Reshaping a minibinder against an Ignicoccus protease

The starting design is a helical minibinder of 87 residues, modeled against a mostly helical face of the hydrogenase maturation protease from Ignicoccus. All structures and binding effects here are computed, and none has been tested experimentally.

Target sequence: MKVLAFIASSLHEQSYALLNLFEVELKDKLEEMGVKVVDASADAPTVVDLIKEANPEEIVLVGVSLSRKEPGVYVYKPKPKEVRDYYELATLARATLTGYLDISALIDGIQVFAPELLEKMIVVECVPPCKDLKEKVLEVLKAS

Starting binder: HNYGFSLEEAIEFFERLVSREAFKNMSIELQMDLIRAVIYLIKDAVPHDEEFLDKLLEKLDENENSPEGLEKIIEILKEFLEKLKNQ

Backbone model:
């Protein structure tokens, strides 16, 4: 089974649009492909619980980011951050304190609560205007 | 060492952490590491209680891999933090 997890935020129009894209526009197609859609617009412990319920072989995490300068769709495997002391561990876990997480904070929280999920994960990160996001996500899902 | 946590933020972090099913379901080793992290954050914020908090860290080490020991330490920490909130 494959999971597509997406982060939608009302703070960014193109991020919020992911809700309609994955739960309405692409819903039937993703179900036909055997992909379970997870709304990851929650804190990291909640997202971990939702993903684990599906018991996935592969996870595609999709989000919109403003952290990069150059527009584009970026596909990568997340790498766990080095944790050298308890202060760094707490910093990674801090993401569990909010209901809104950007894609980087969610990955940090997943590292804390369920690091084994990172091994199954591919990230599709978009820096707006996100024109090719739909096609790239479908491409990643088919190649997995 | 201030990693962007005030005392109030450290208390809130602790309270939200220990209430989550995801915390309860993680390995005992990771649960203990997170509780140590909480104690270090609080220790930086309340230097007058450093000796008490150091003894609590020693109790964690003495109760390594003990769910019952960890539960008792969490309860002690809850009581301590409630007293701080009421000062």

The binder's first helix sets Phe13 against the target's Ala90, Ala93, Arg94 and Leu97, and in the following loop Arg20 reaches target Asp43. Its third helix lies along the target's Tyr86, Tyr87 and Leu89. Each mutant is built on, and compared with, the best design so far, called the parent sequence.

The L34E mutant's predicted affinity sinks far below that of the parent sequence. Binder Leu34, in the third helix, rests against target Leu89 and Val112, and with glutamate there the model finds no reliable placement for the binder. Burying a charge among these nonpolar side chains is probably too costly.

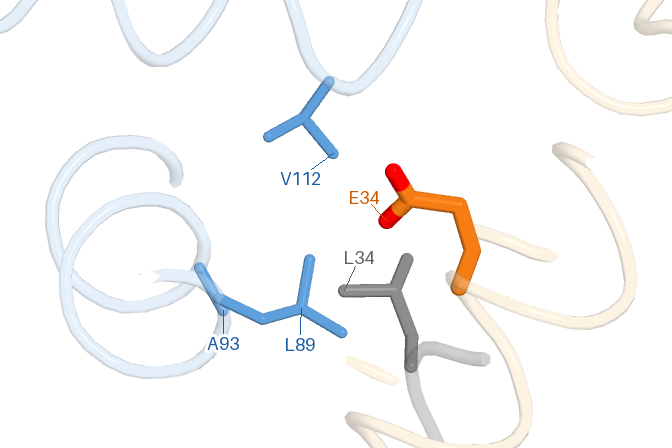
L34E, with the old side chain in gray, the new one in orange, and target Leu89, Ala93 and Val112 in blue. In every panel, a dashed line is a polar contact in that particular model; only those that persist from model to model count as bonds in the text.

The modeled complex suggests that D33M loosens binding. Asp33, also in the binder's third helix, lies against target Tyr86. Methionine keeps that contact and adds target Leu89, so the contacts alone don't explain the loss.

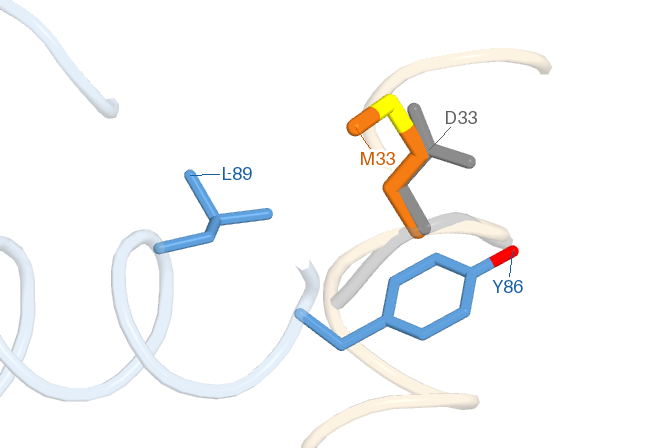
D33M beside target Tyr86 and Leu89.

For predicted binding, E21R is an improvement. Glu21, in the binder's second helix, has no steady partner, whereas arginine reaches target Asp49, although binder Leu41 loses touch with target Tyr87. Trading a negative charge for a positive one beside an acidic residue plausibly helps. E21R joins the parent sequence.

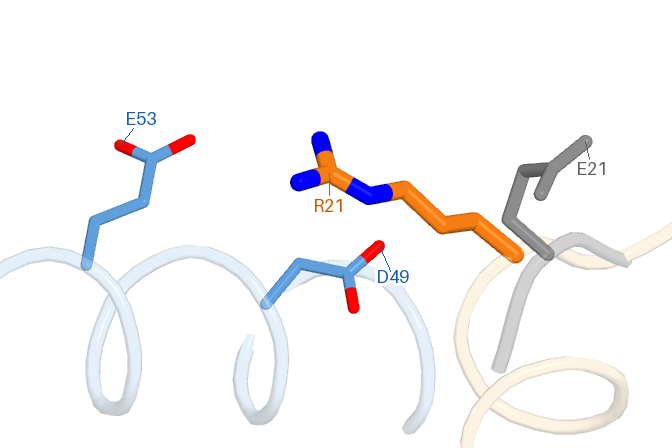
E21R with target Asp49 and Glu53.

The R20N mutant's affinity is expected to fall far below the parent's. Binder Arg20 forms a salt bridge with target Asp43, hydrogen-bonds to Thr46 and leans on Pro45. Asparagine keeps only the proline contact, apparently lacking the reach and charge for the rest. Binder Arg21 and Leu30 also let go of target Asp49 and Pro115, respectively.

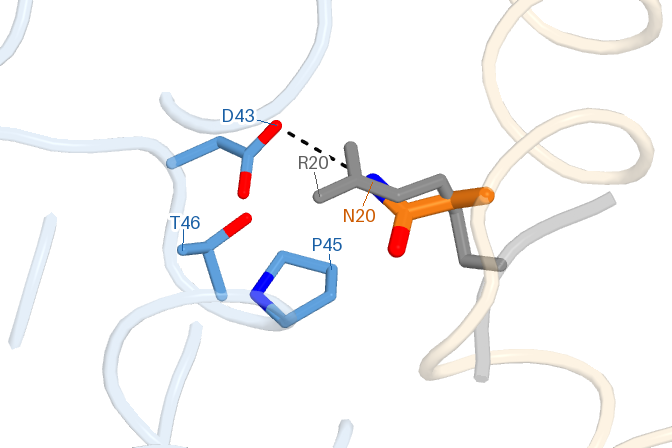
R20N facing target Asp43, Pro45 and Thr46.

Modeling suggests that F23W weakens binding. Phe23, in the binder's second helix, only grazes target Phe113, and tryptophan does the same. The larger ring gains nothing, and the contacts leave the penalty unexplained.

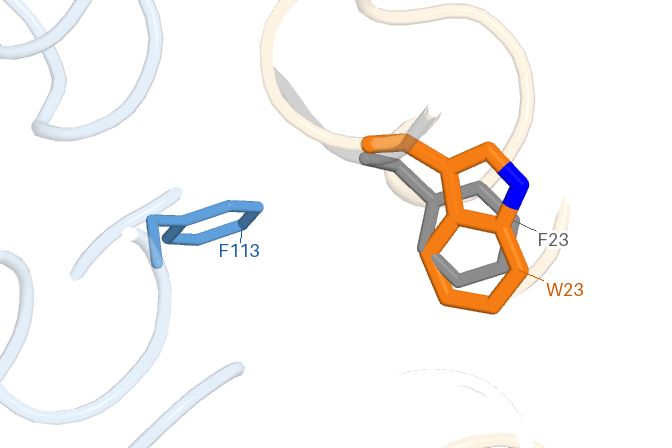
F23W near target Phe113.

In predicted binding, F13Y/L17D/A37Q is a large step backward. In the parent, binder Phe13 touches target Ala93 and Leu97, binder Leu17 meets target Phe113, and binder Ala37 meets target Tyr86. The mutant has no dependable docked position. All three swaps make nonpolar contacts more polar, a likely cause, though none can be blamed individually.

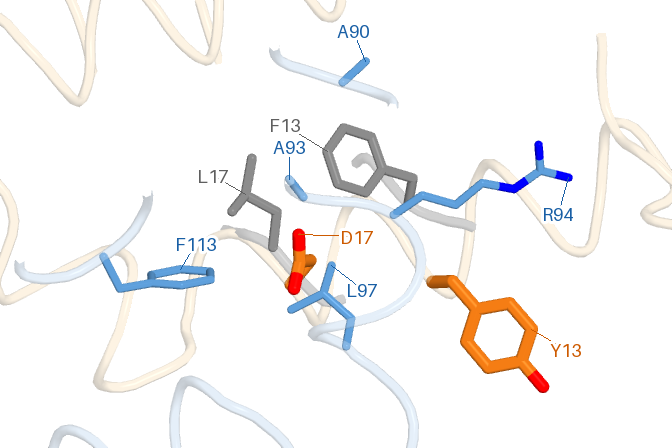
F13Y and L17D laid onto the earlier design's pose, with target Ala90, Ala93, Arg94, Leu97 and Phe113.

The E9Y/L30I/D33E mutant's computed affinity drops far below the parent's, and no trustworthy complex emerges. Tyrosine cannot reproduce the salt bridge from Glu9, in the binder's first helix, to target Arg94. That may matter, but the swaps also alter binder Leu30 against target Pro115 and binder Asp33 against target Tyr86.

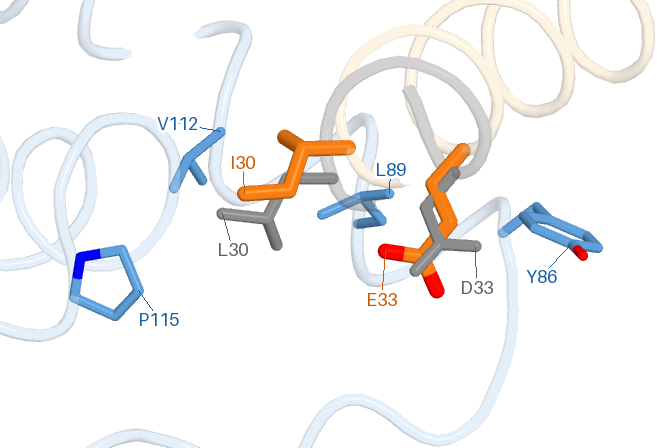
D33E and L30I with target Tyr86, Leu89, Val112 and Pro115.

The modeled complex suggests that F5W/R36I/H48D tightens binding. In the binder's opening loop, Trp5 inherits phenylalanine's contacts with target Ala90 and Arg94, while neighboring Gly4 loses its backbone hydrogen bond to that arginine. Binder Ile36 touches target Tyr86 as Arg36 did, and loop position 48 has no steady contact either way. A broader ring at 5 or a nonpolar side chain at 36 could help, but their effects cannot be separated. All three swaps are carried forward.

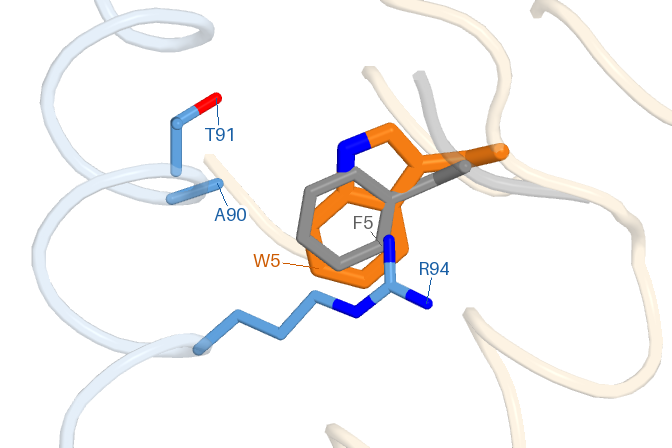
F5W against target Ala90, Thr91 and Arg94.

D61E is neither a gain nor a loss in predicted binding. Position 61, in the binder's fourth helix, makes no lasting target contact with either acid, which fits the outcome. The parent keeps Asp61.

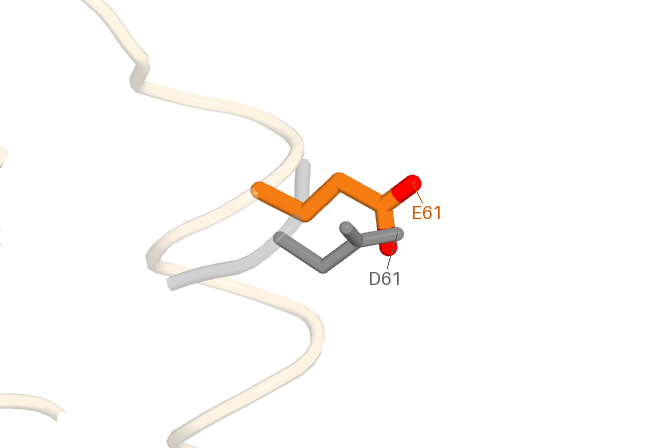
D61E, with no target residue close enough to draw.

The A37L mutant's affinity is expected to stay about level with the parent's. Leucine shifts this third-helix position from target Tyr86 to Leu89 and Ala90. Binder Tyr3 gains target Ala90, binder Trp5 moves from there to Ala93, and binder Gly4 recovers its hydrogen bond. Meanwhile binder Phe13 loses target Arg94, and binder Arg16 loses its hydrogen bond to the backbone of target Leu97. The changes may simply cancel, and Ala37 stays.

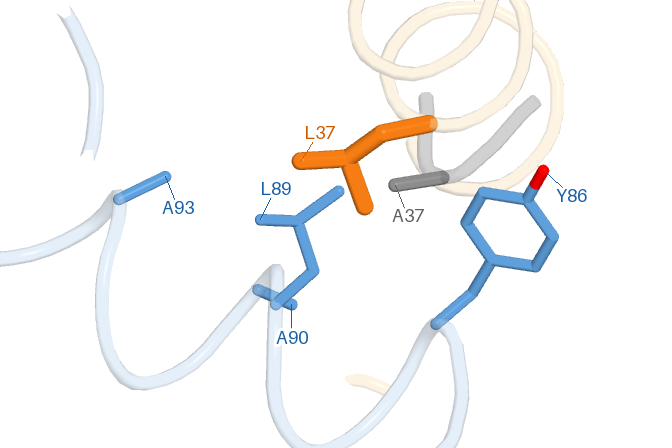
A37L among target Tyr86, Leu89, Ala90 and Ala93.

According to the model, Y3L/R20E/Y40F loosens binding. Binder Leu3 still meets target Tyr87, and binder Phe40 still meets target Tyr86 and Tyr87. Binder Glu20 keeps target Pro45 but loses the hydrogen bond to Thr46 and puts a like charge beside Asp43, making it the main suspect, though unproven. The binder's Trp5 and Phe13 each shed a contact too. Its Arg16 leaves the target's Leu97 backbone for a salt bridge with Asp43, perhaps softening the loss.

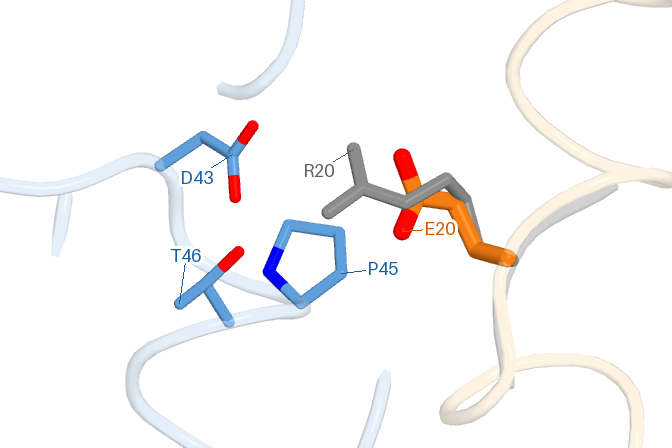
R20E beside target Asp43, Pro45 and Thr46.

F13W is a step backward for predicted binding. Both rings touch the same target residues, Ala90, Ala93, Arg94 and Leu97, so the contacts offer no explanation. The site may just fit phenylalanine's size better.

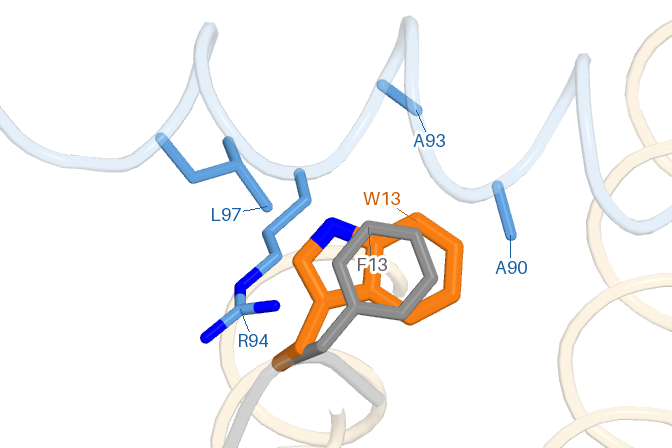
F13W against target Ala90, Ala93, Arg94 and Leu97.

The F23M/D33E/I36Y mutant's modeled affinity falls far below the parent's. Binder position 23 still just brushes target Phe113, and positions 33 and 36 still lie against target Tyr86. These unchanged partners don't account for so large a drop, and no single swap can be held responsible.

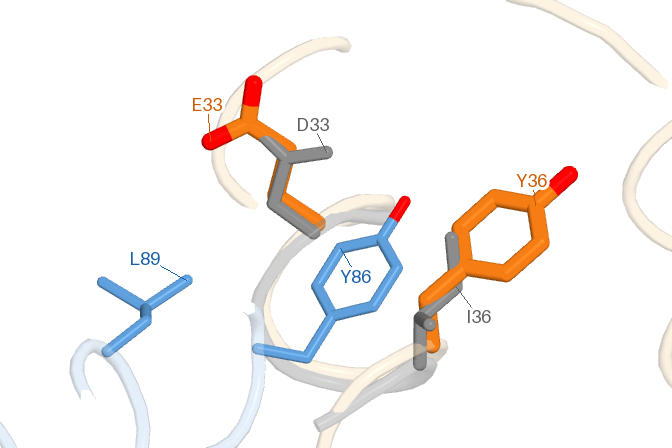
D33E and I36Y near target Tyr86 and Leu89.

Modeling suggests that Y3T/A22S/A37I greatly weakens binding, leaving the binder's placement uncertain. In the parent, binder Tyr3 touches target Tyr87, binder Ala22 sits against target Pro45 and Phe113, and binder Ala37 meets target Tyr86. A lost ring, a hydroxyl in a nonpolar spot or branching near the helix backbone could each contribute. Bulk alone at 37 is less likely, since leucine is tolerated.

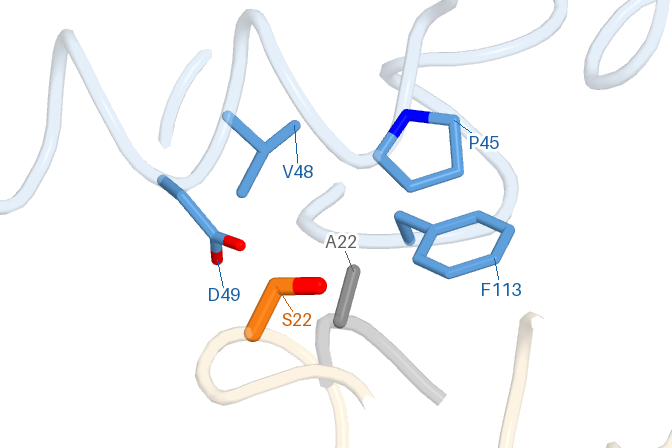
A22S with target Pro45, Val48, Asp49 and Phe113.

For predicted binding, D33I is a setback. Like methionine, isoleucine keeps target Tyr86 and adds Leu89. Both nonpolar replacements thus touch more of the target yet fare worse, suggesting that aspartate offers something these contacts don't reveal.

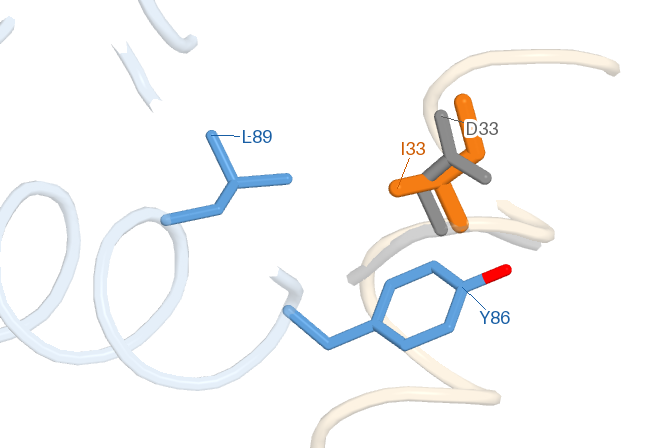
D33I beside target Tyr86 and Leu89.

The L30V mutant's predicted affinity rises above the parent's. In the binder's third helix, valine keeps target Pro115 and adds Phe113. Binder Asn25 gains a hydrogen bond to target Asp49 and a backbone hydrogen bond to Lys52, while binder Arg20 takes over from Arg16 at the target's Leu97 backbone. Binder Leu17 and Arg21 stop nestling against target Phe113 and Asp49, respectively. The smaller side chain may let the binder settle differently, and the swap is kept.

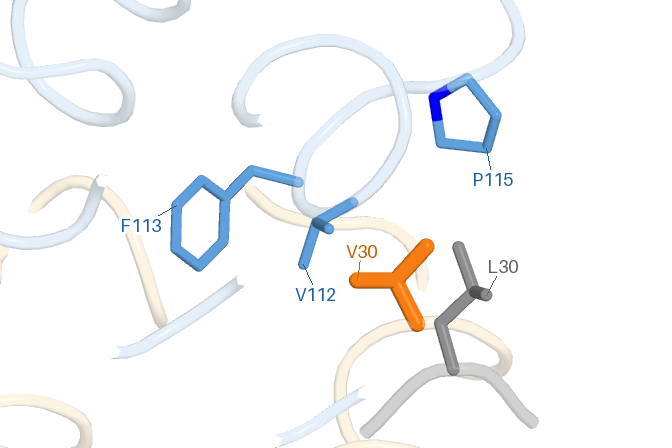
L30V with target Val112, Phe113 and Pro115.

That leaves F5W/E21R/L30V/R36I/H48D as the best design overall. It is predicted to bind far better than the start, and its interface is modeled with confidence.

Final binder: HNYGWSLEEAIEFFERLVSRRAFKNMSIEVQMDLIIAVIYLIKDAVPDDEEFLDKLLEKLDENENSPEGLEKIIEILKEFLEKLKNQ

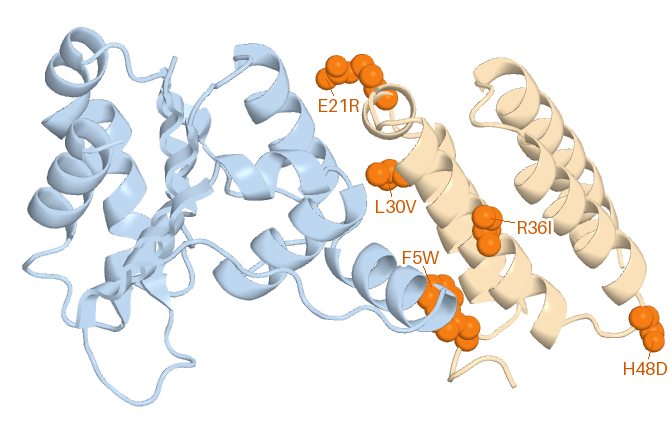
The final complex, with the target in pale blue, the binder in pale orange and the side chains that differ from the start as orange spheres.

Against this target, the predictions favor positive charge facing the acidic patch: binder Arg20 forms a salt bridge with target Asp43, and in the final complex binder Arg21 forms one with target Asp49, supported by the binder's Asn25. Binder Glu9 supplies the opposite charge for target Arg94.

Much of the remaining interface favors aromatic and nonpolar side chains. The binder's Trp5 and Phe13 cover the target from Ala90 to Leu97, with help from binder Leu17. Its Met26, Val30 and Leu34 gather around target Phe113, and its small Ala22 sits on target Pro45. The target's Tyr86 and Tyr87 are met by binder Tyr3, Ile36, Ala37, Tyr40 and Leu41, along with the acids Asp33 and Asp44. Several of these positions are never varied alone, so their roles rest mainly on modeled contacts.

The predictions argue against an acid at binder position 34, giving up Arg20, replacing Asp33 with a nonpolar residue, or making several nonpolar contacts polar at once. They also favor fit over size: phenylalanine over tryptophan at 13 and 23, and valine over leucine at 30.